The target is a thioesterase domain-containing protein from Mycobacterium: MNTALPPQLSALNARFETGSRLDKFLKVSFSPGPERFTAFMALSGGSVAEMLDQTATHCGTLVTGKGLPTLTMTVNYLRAGTGSSFIATTRMLSLTRTSALLRAELADEQGRAIASASVAANLRDITRYL

The starting binder is an antibody Fv: VH: QVQLVQSGAEVKKPGASVKVSCKGSGYSLYNNYMHWVRQAPGQRLEWIGEILPIYGDIRYNQKFKGRVTLTVDISASTAYMELSSLRSEDTAVYYCARSRYINFIIYIWGQGTLVTVSS VL: DVVMTQSPLSLPVTPGEPASISCRSSQSFVDDDGDNELNWYLQKPGQSPQLLIYGASKRYSGVPDRFSGSGSGTDFTLKISRVEAEDVGVYYCMQDDLEGNTFGQGTKVEIK

Modelled complex:
Amino acid sequence: MNTALPPQLSALNARFETGSRLDKFLKVSFSPGPERFTAFMALSGGSVAEMLDQTATHCGTLVTGKGLPTLTMTVNYLRAGTGSSFIATTRMLSLTRTSALLRAELADEQGRAIASASVAANLRDITRYL
Amino acid sequence: QVQLVQSGAEVKKPGASVKVSCKGSGYSLYNNYMHWVRQAPGQRLEWIGEILPIYGDIRYNQKFKGRVTLTVDISASTAYMELSSLRSEDTAVYYCARSRYINFIIYIWGQGTLVTVSS
Amino acid sequence: DVVMTQSPLSLPVTPGEPASISCRSSQSFVDDDGDNELNWYLQKPGQSPQLLIYGASKRYSGVPDRFSGSGSGTDFTLKISRVEAEDVGVYYCMQDDLEGNTFGQGTKVEIK
């Protein structure tokens, strides 16, 4: 199978919805398998953080063409993640030659906020060759 | 091996539209940039725009915004550039070209498609 | 808008002699490790462009080592240490930024 998704996003059953290099945002939907939910039928906090981090770093790569190793991420958990699908939206707040600051938000299928993250990352040239 | 093969030459009248195709082989169009670049006779290369299907991201050179549409048919492995409201100064060779989504370096070019606009 | 200015626009050379082409950008683009997003292309007569140098100084696979690139900020240079007959054509610099890609005017290299 010719997968178009990076492995980390494929493991979360991700689908790119829309993104823009010029407008510096990315929107990703997720339909994670049951292993990502607690016995209480809510997304685990770790899965929420992974969705936010992955969406933010892919937004940064779309904008810069570079790798974005995360320096820090602060996650605010606002609501239990229930239901079967979730939407992460990231926009870049600040970009310098060496760093990026991104804001990511996760919502359920009714648009209710589940969590938000502030993500600070470095920029690394990971594609030095063709 | 990666190859880009473009549709044949076109002759158009002013005010018409042209749609040039670019078939890619040896790689996936979904997660790679397809660029379009033109060269009028005796003139420099001029970038028209790019499309990255995986994110639904399209950028246009401001000069062409409103007259150009870039699309990709993933199942046919074919990219398209449509230019409308043609003028004689749009006479040029139109190239498709590829870069990877994790760098922006254009490194593989199609053979070019001559579009002639004349009355 | 970014403007890329090349000099000279015409460069007749004797085979075996060096050649030097300059490119100046109206705006500076430098990434975090000092690399510039400036590429050089050669368009041989009747052919599509081909990549020579990327990141200001890195040779693309298969490009002979007689080609070298240098420069940073707004001023860039492509050098050919010993020109061969197969090196004739038009050389373009190009810069990528968030607003698009911009080519220089081209430098026509020909045997005199």
């Amino acid at each position: 199978m010719n997968t178009a998704l990076p492995p980390q996003l494929s493991a979360l059953n991700a689908r790119f919805e829309t993104g823009s290099r010029l407008d510096k945002f990315l929107k990703v939907s997720f339909s994670p398998g049951p292993e990502r939910f607690t016995a209480f039928m809510a997304l685990s906090g770790g899965s929420v953080a992974e969705m936010l981090d992955q969406t933010a770093t892919h937004c940064g790569t779309l904008v810069t063409g570079k790798g974005l190793p995360t320096l820090t991420m602060t996650v605010n958990y606002l609501r239990a993640g229930t239901g079967s699908s979730f939407i992460a939206t990231t926009r870049m707040l600040s970009l310098t030659r060496t760093s990026a600051l991104l804001r990511a938000e996760l919502a359920d299928e009714q648009g209710r906020a589940i969590a938000s993250a502030s993500v600070a990352a470095n920029l690394r040239d990971i594609t030095r060759y063709l | 091996q990666v190859q880009l093969v473009q549709s044949g030459a076109e002759v158009k009248k002013p005010g018409a539209s042209v749609k040039v195709s670019c078939k890619g082989s040896g790689y996936s169009l979904y997660n790679n940039y397809m660029h379009w670049v033109r060269q009028a006779p005796g003139q420099r290369l001029e970038w028209i725009g790019e499309i990255l299907p995986i994110y639904g991201d399209i950028r246009y050179n401001q000069k062409f915004k409103g007259r150009v549409t870039l699309t990709v048919d993933i199942s046919a492995s074919t990219a398209y550039m449509e230019l409308s409201s043609l003028r004689s100064e749009d006479t040029a060779v139109y190239y498709c070209a590829r870069s990877r989504y994790i760098n922006f370096i254009i490194y593989i070019w199609g053979q070019g498609t001559l579009v002639t606009v004349s009355s | 808008d970014v403007v890329m200015t090349q000099s000279p626009l015409s460069l007749p050379v004797t085979p075996g002699e060096p050649a030097s082409i300059s490119c100046r950008s109206s705006q500076s683009f430098v990434d975090d490790d000092g690399d510039n997003e400036l590429n050089w292309y050669l368009q041989k007569p009747g052919q599509s462009p081909q990549l020579l140098i990327y990141g200001a100084s890195k040779r693309y696979s298969g490009v002979p080592d007689r080609f070298s690139g240098s420069g940073s900020g707004t001023d860039f240079t492509l050098k050919i240490s010993r020109v061969e007959a197969e090196d004739v054509g038009v050389y373009y610099c190009m810069q990528d930024d968030l607003e698009g890609n911009t080519f220089g005017q081209g430098t026509k290299v020909e045997i005199k």

Numbering runs sequentially along each chain. Binder residues are marked heavy or light, and all others are the target's. Nothing here has been assayed: the structures and the effects on binding are all predictions.

The site combines a hydrophobic patch (Phe16, Leu26 and Leu62), the stretch from Gly19 to Arg21, a helix end at Val63 to Gly65, and the C-terminal tail out to Leu130. At the start, CDR-H2 covers the patch, CDR-H3 lies across the helix end and tail, and heavy Glu50 and light Asp96 form salt bridges with Arg21. Each design is compared with its parent, the best design so far.

The way I read the prediction, heavy Y107D is a gain for binding. This CDR-H3 tyrosine rests against Leu130, whereas the aspartate only grazes it. Heavy Arg59 also leaves Arg21, and light Val30 leaves Arg97. With nothing but losses, the contacts do not explain the gain. The substitution is carried forward.

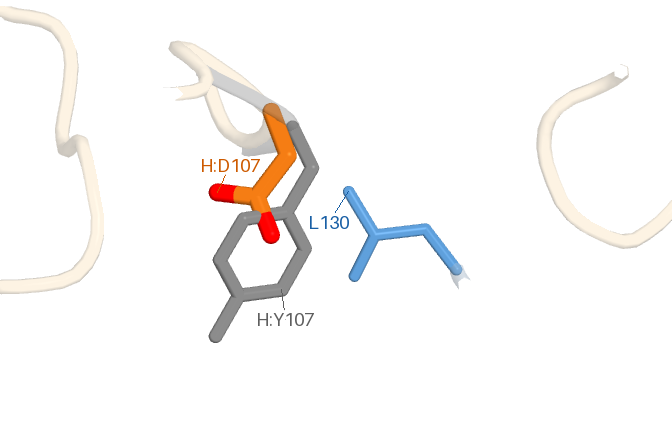
Heavy Y107D beside Leu130, with the old side chain gray, the new one orange and the target blue. These views use one predicted model apiece and draw its polar contacts as dashes; only those that persist from model to model count as bonds in the text.

In terms of predicted binding, heavy Y55D/light K58T is a large step backward from the parent. Heavy Tyr55, in CDR-H2, lies against Phe16, Leu26 and Leu62 and makes a main-chain hydrogen bond with Gly19, while light Lys58, in CDR-L2, by now only brushes Asp125. The variant cannot be placed reliably on the target. I suspect the cost comes from trading an aromatic ring for a charge on a hydrophobic surface, though the two substitutions are not separated. Neither is kept.

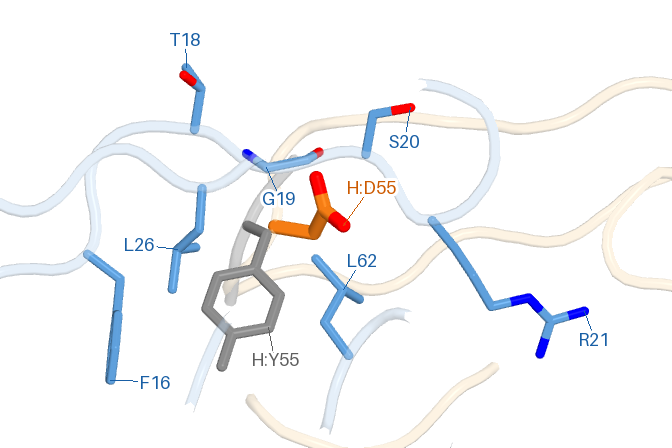
Heavy Y55D, overlaid on the parent's pose, with Phe16, Gly19, Leu26 and Leu62.

Computed against the parent, heavy N103T/light L98D comes out negative for binding. In CDR-H3, heavy 103 shifts its contact from Thr127 to Leu130. In CDR-L3, light Leu98 leans on Arg21, but the aspartate forms no salt bridge there and merely skims Leu22. Heavy Tyr55 gains a hydrogen bond to His58 while losing its packing against Gly19, and heavy Arg59 reaches Leu22. Uncovering Arg21 may contribute to the loss. The parent stays.

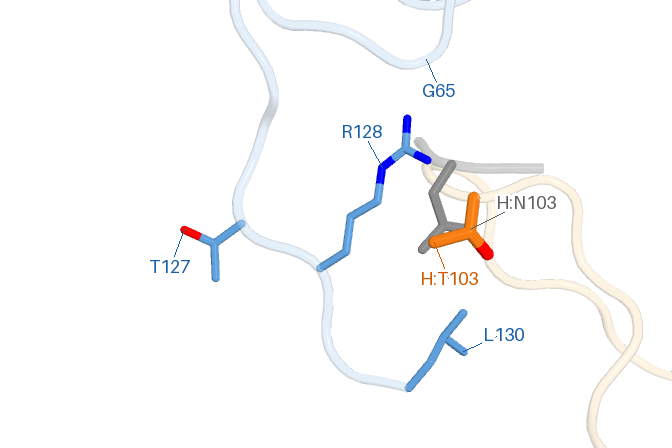
Heavy N103T with Gly65, Thr127, Arg128 and Leu130.

The heavy G56R/N103G variant is expected to bind more strongly than the parent. Heavy Gly56 hardly reaches Gly19, but the arginine extends from CDR-H2 to hydrogen-bond with the backbone of Phe16 and Glu17. Heavy Gly103 gives up the asparagine's contact with Thr127 for a main-chain hydrogen bond with Gly65, plausibly because glycine lets the loop approach the helix end. Heavy Arg100 also settles against Leu130. Either substitution could be responsible, and both are kept.

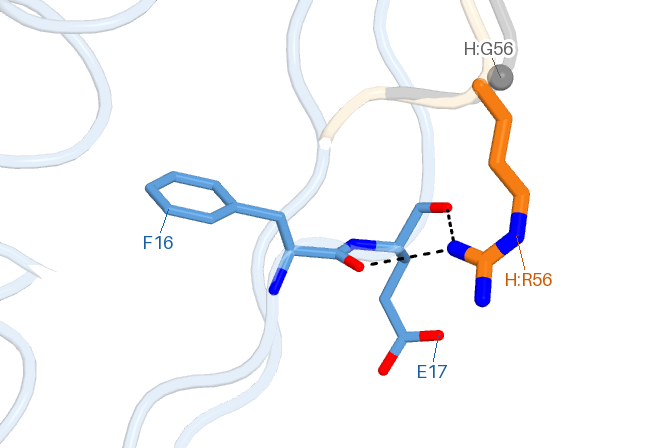
Heavy G56R with Phe16 and Glu17.

It seems that heavy Y33V/R100F, when modelled in the parent, is strongly unfavorable to binding. Heavy Tyr33, in CDR-H1, has marginal contact with Arg21 and Leu62, and the valine makes none that persists. At heavy 100, in CDR-H3, phenylalanine meets Leu130 as arginine does. Farther off, heavy Arg56 loses its backbone hydrogen bonds, and heavy Phe104 slides from Val63 to Leu62. That suggests disturbed loop positioning, which I cannot assign to either substitution. Both are dropped.

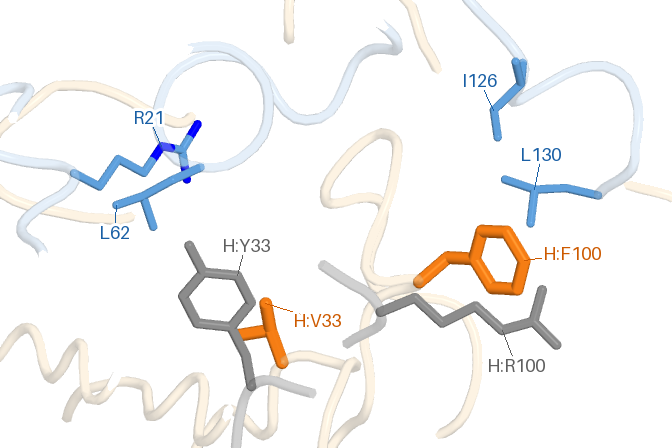
Heavy Y33V/R100F with Arg21, Leu62, Ile126 and Leu130.

Swapping in heavy D57A/I102L is predicted to leave the Fv a stronger binder. Heavy Asp57, in CDR-H2, contacts Gly19 and Ser20 and hydrogen-bonds to the Arg21 backbone, whereas alanine keeps only Gly19. In CDR-H3, heavy Ile102 spans Ile126, Thr127 and Leu130, and leucine keeps only Ile126. Meanwhile heavy Tyr55 trades packing against Gly19 for packing and a hydrogen bond with His58, and heavy Arg56 trades its hydrogen bonds for packing against Glu17. Perhaps CDR-H2 seats better with no carboxylate to desolvate, but the credit belongs to the pair, which joins the parent.

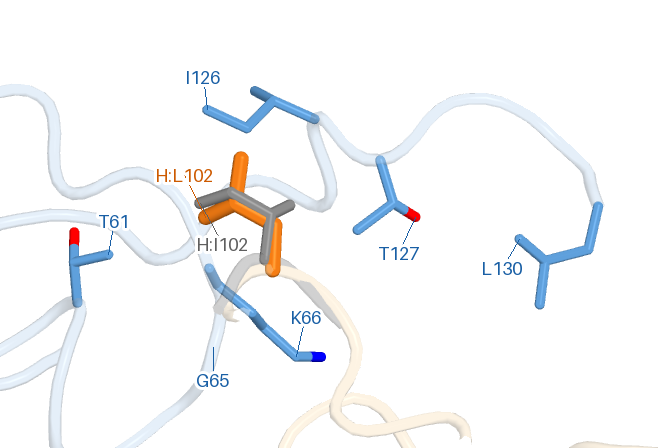
Heavy I102L with Thr61, Gly65, Lys66, Ile126, Thr127 and Leu130.

As I see it, heavy F104R is a non-event for predicted binding. This CDR-H3 phenylalanine lies against Arg21, Val63, Thr64 and Gly65. Arginine preserves most of that packing and hydrogen-bonds to the Val63 backbone, while heavy Ala57 picks up Leu62 and light Tyr54 bonds to the Leu130 backbone. However, it also brings a positive charge close to Arg21, which may cancel those gains. The phenylalanine stays.

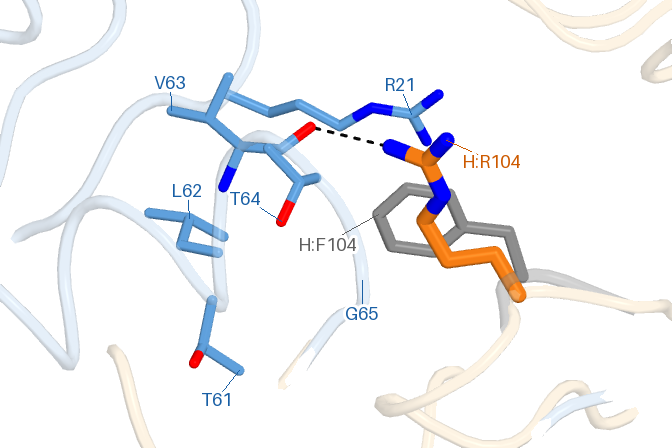
Heavy F104R with Arg21 and the stretch from Thr61 to Gly65.

In terms of computed binding, heavy I54L is an improvement over the parent. Both side chains sit against Phe16 from CDR-H2, and no other contact changes. Leucine branches one carbon farther from the backbone, so I infer that it fits the ring better. It is retained.

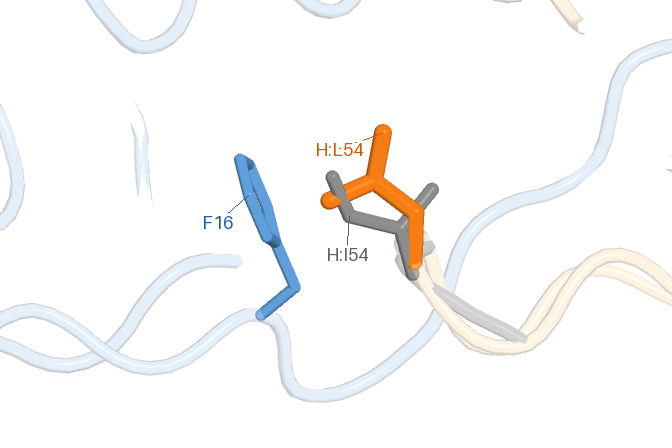
Heavy I54L beside Phe16.

Set against this new parent, heavy L54E computes as sharply negative for binding. Glutamate still reaches Phe16, so the difference is probably chemical: a carboxylate is costly to strip of water, and a phenyl ring offers no countercharge. Keeping a contact is evidently not enough, and the leucine remains.

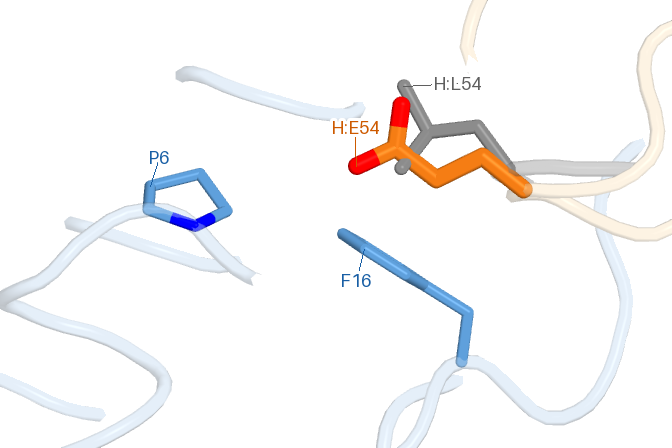
Heavy L54E with Pro6 and Phe16.

The heavy Y55S/F104N variant is expected to bind far more weakly than the parent. It replaces the rings covering the hydrophobic patch and the helix end with small polar groups, and no dependable binding arrangement emerges. Losing so much nonpolar surface is the likely cause, although the share of each substitution is unknown. The pair is discarded.

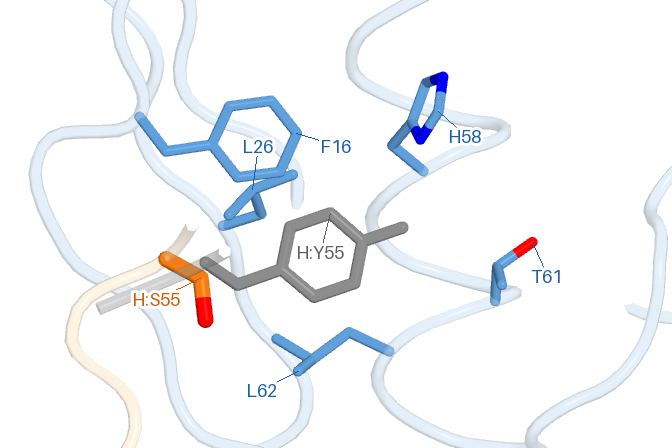
Heavy Y55S with Phe16, Leu26, His58, Thr61 and Leu62.

Placed in the parent, heavy I58V/light G34A seems inconsequential for modelled binding. Heavy 58, in CDR-H2, only grazes Gly19 with either side chain. Light Gly34, in CDR-L1, has a faint contact with Arg97 that alanine does not sustain. Both positions look peripheral, and the parent is unchanged.

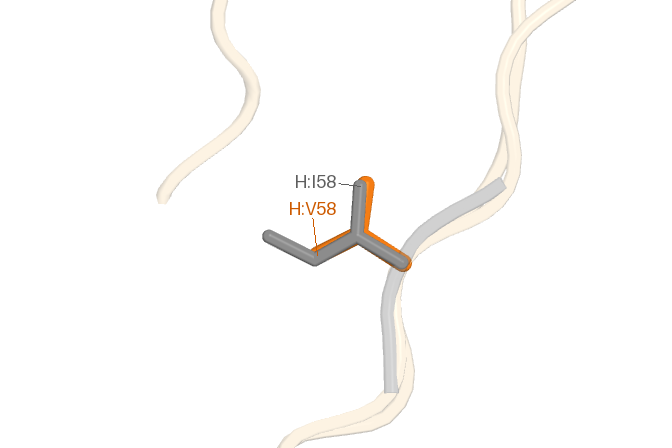
Heavy I58V, with no target residue near enough to draw.

Swapping in light G34D is predicted to leave the Fv about as good a binder as the parent. An acid near Arg97 could in principle form a salt bridge, but this one finds no lasting partner on the target and presumably stays in solvent. The glycine is kept.

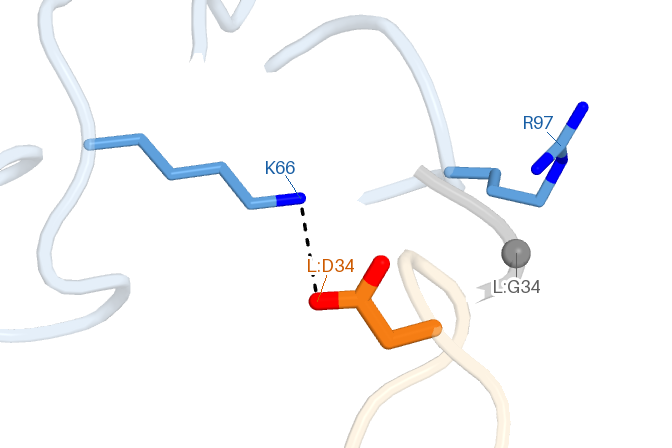
Light G34D with Lys66 and Arg97.

To my eye, the prediction makes heavy R100H a gain for binding. In this parent heavy Arg100 no longer holds a stable contact with the target, and histidine makes none either, so the contacts offer no explanation. An indirect effect on the shape or charge of CDR-H3 is possible. The histidine is carried forward.

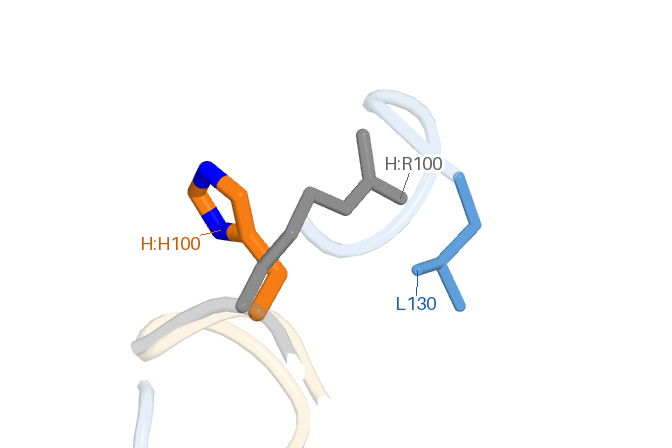
Heavy R100H with Leu130.

For predicted binding, heavy G103Q/light E99I is a step backward from the parent. Heavy Gln103 reaches Arg128 but forfeits the main-chain hydrogen bond with Gly65. In CDR-L3, light Glu99 just brushes Leu22, and isoleucine holds no contact. The lost hydrogen bond is my suspect, since neither asparagine nor threonine makes it either, but the light substitution may contribute. Neither is adopted.

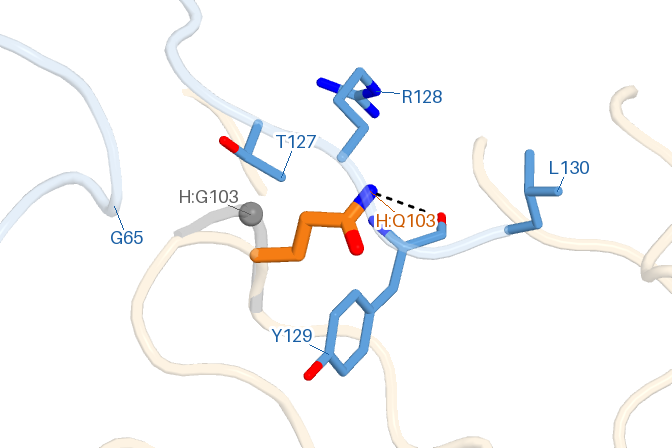
Heavy G103Q with Gly65 and the tail from Thr127 to Leu130.

Computed against the parent, heavy Y55M is negative for binding. Methionine still meets Phe16, Leu26, His58 and Leu62 and keeps the main-chain bond with Gly19, but the hydrogen bond to His58 is gone. A flexible hydrophobic chain apparently does only part of the job of a rigid ring tipped with a hydroxyl. The tyrosine stays.

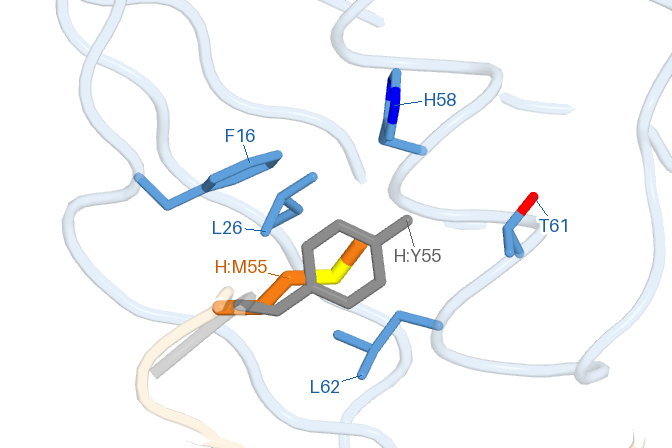
Heavy Y55M with Phe16, Leu26, His58, Thr61 and Leu62.

The best design overall carries heavy I54L/G56R/D57A/R100H/I102L/N103G/Y107D with the light chain unchanged. Its interface is confidently modelled, and it is predicted to bind far better than the start: VH: QVQLVQSGAEVKKPGASVKVSCKGSGYSLYNNYMHWVRQAPGQRLEWIGEILPLYRAIRYNQKFKGRVTLTVDISASTAYMELSSLRSEDTAVYYCARSHYLGFIIDIWGQGTLVTVSS VL: DVVMTQSPLSLPVTPGEPASISCRSSQSFVDDDGDNELNWYLQKPGQSPQLLIYGASKRYSGVPDRFSGSGSGTDFTLKISRVEAEDVGVYYCMQDDLEGNTFGQGTKVEIK

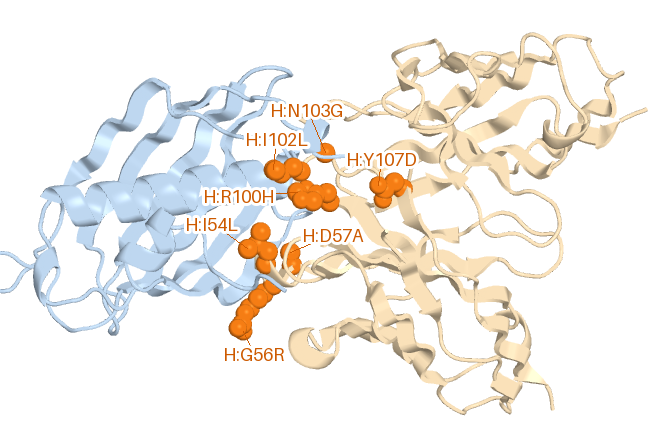
The whole final complex, with the target pale blue, the binder pale orange and side chains that differ from the start as orange spheres.

The predictions favor a binder that covers the hydrophobic patch with CDR-H2: leucine at heavy 54 against Phe16, and tyrosine at heavy 55, filling the patch while hydrogen-bonding to His58 and Gly19. They also favor arginine at heavy 56 along the Phe16 backbone, alanine at heavy 57, leucine at heavy 102 against Ile126, and glycine at heavy 103 bonded to Gly65, although each of these is supported only as part of a pair. Heavy 104 seems to want a large side chain across the helix end, with phenylalanine and arginine doing about equally well. Heavy His100 and heavy Asp107 are preferred for reasons the contacts do not reveal. Light Asp33 and light Asp96 supply salt bridges to Lys24 and Arg21, though their value is untested.

The predictions argue most directly against an acid at heavy 54 and against giving up the tyrosine at heavy 55. On the evidence of paired substitutions, they also discourage small polar or acidic residues at heavy 55, a side chain at heavy 103, and valine at heavy 33 combined with phenylalanine at heavy 100.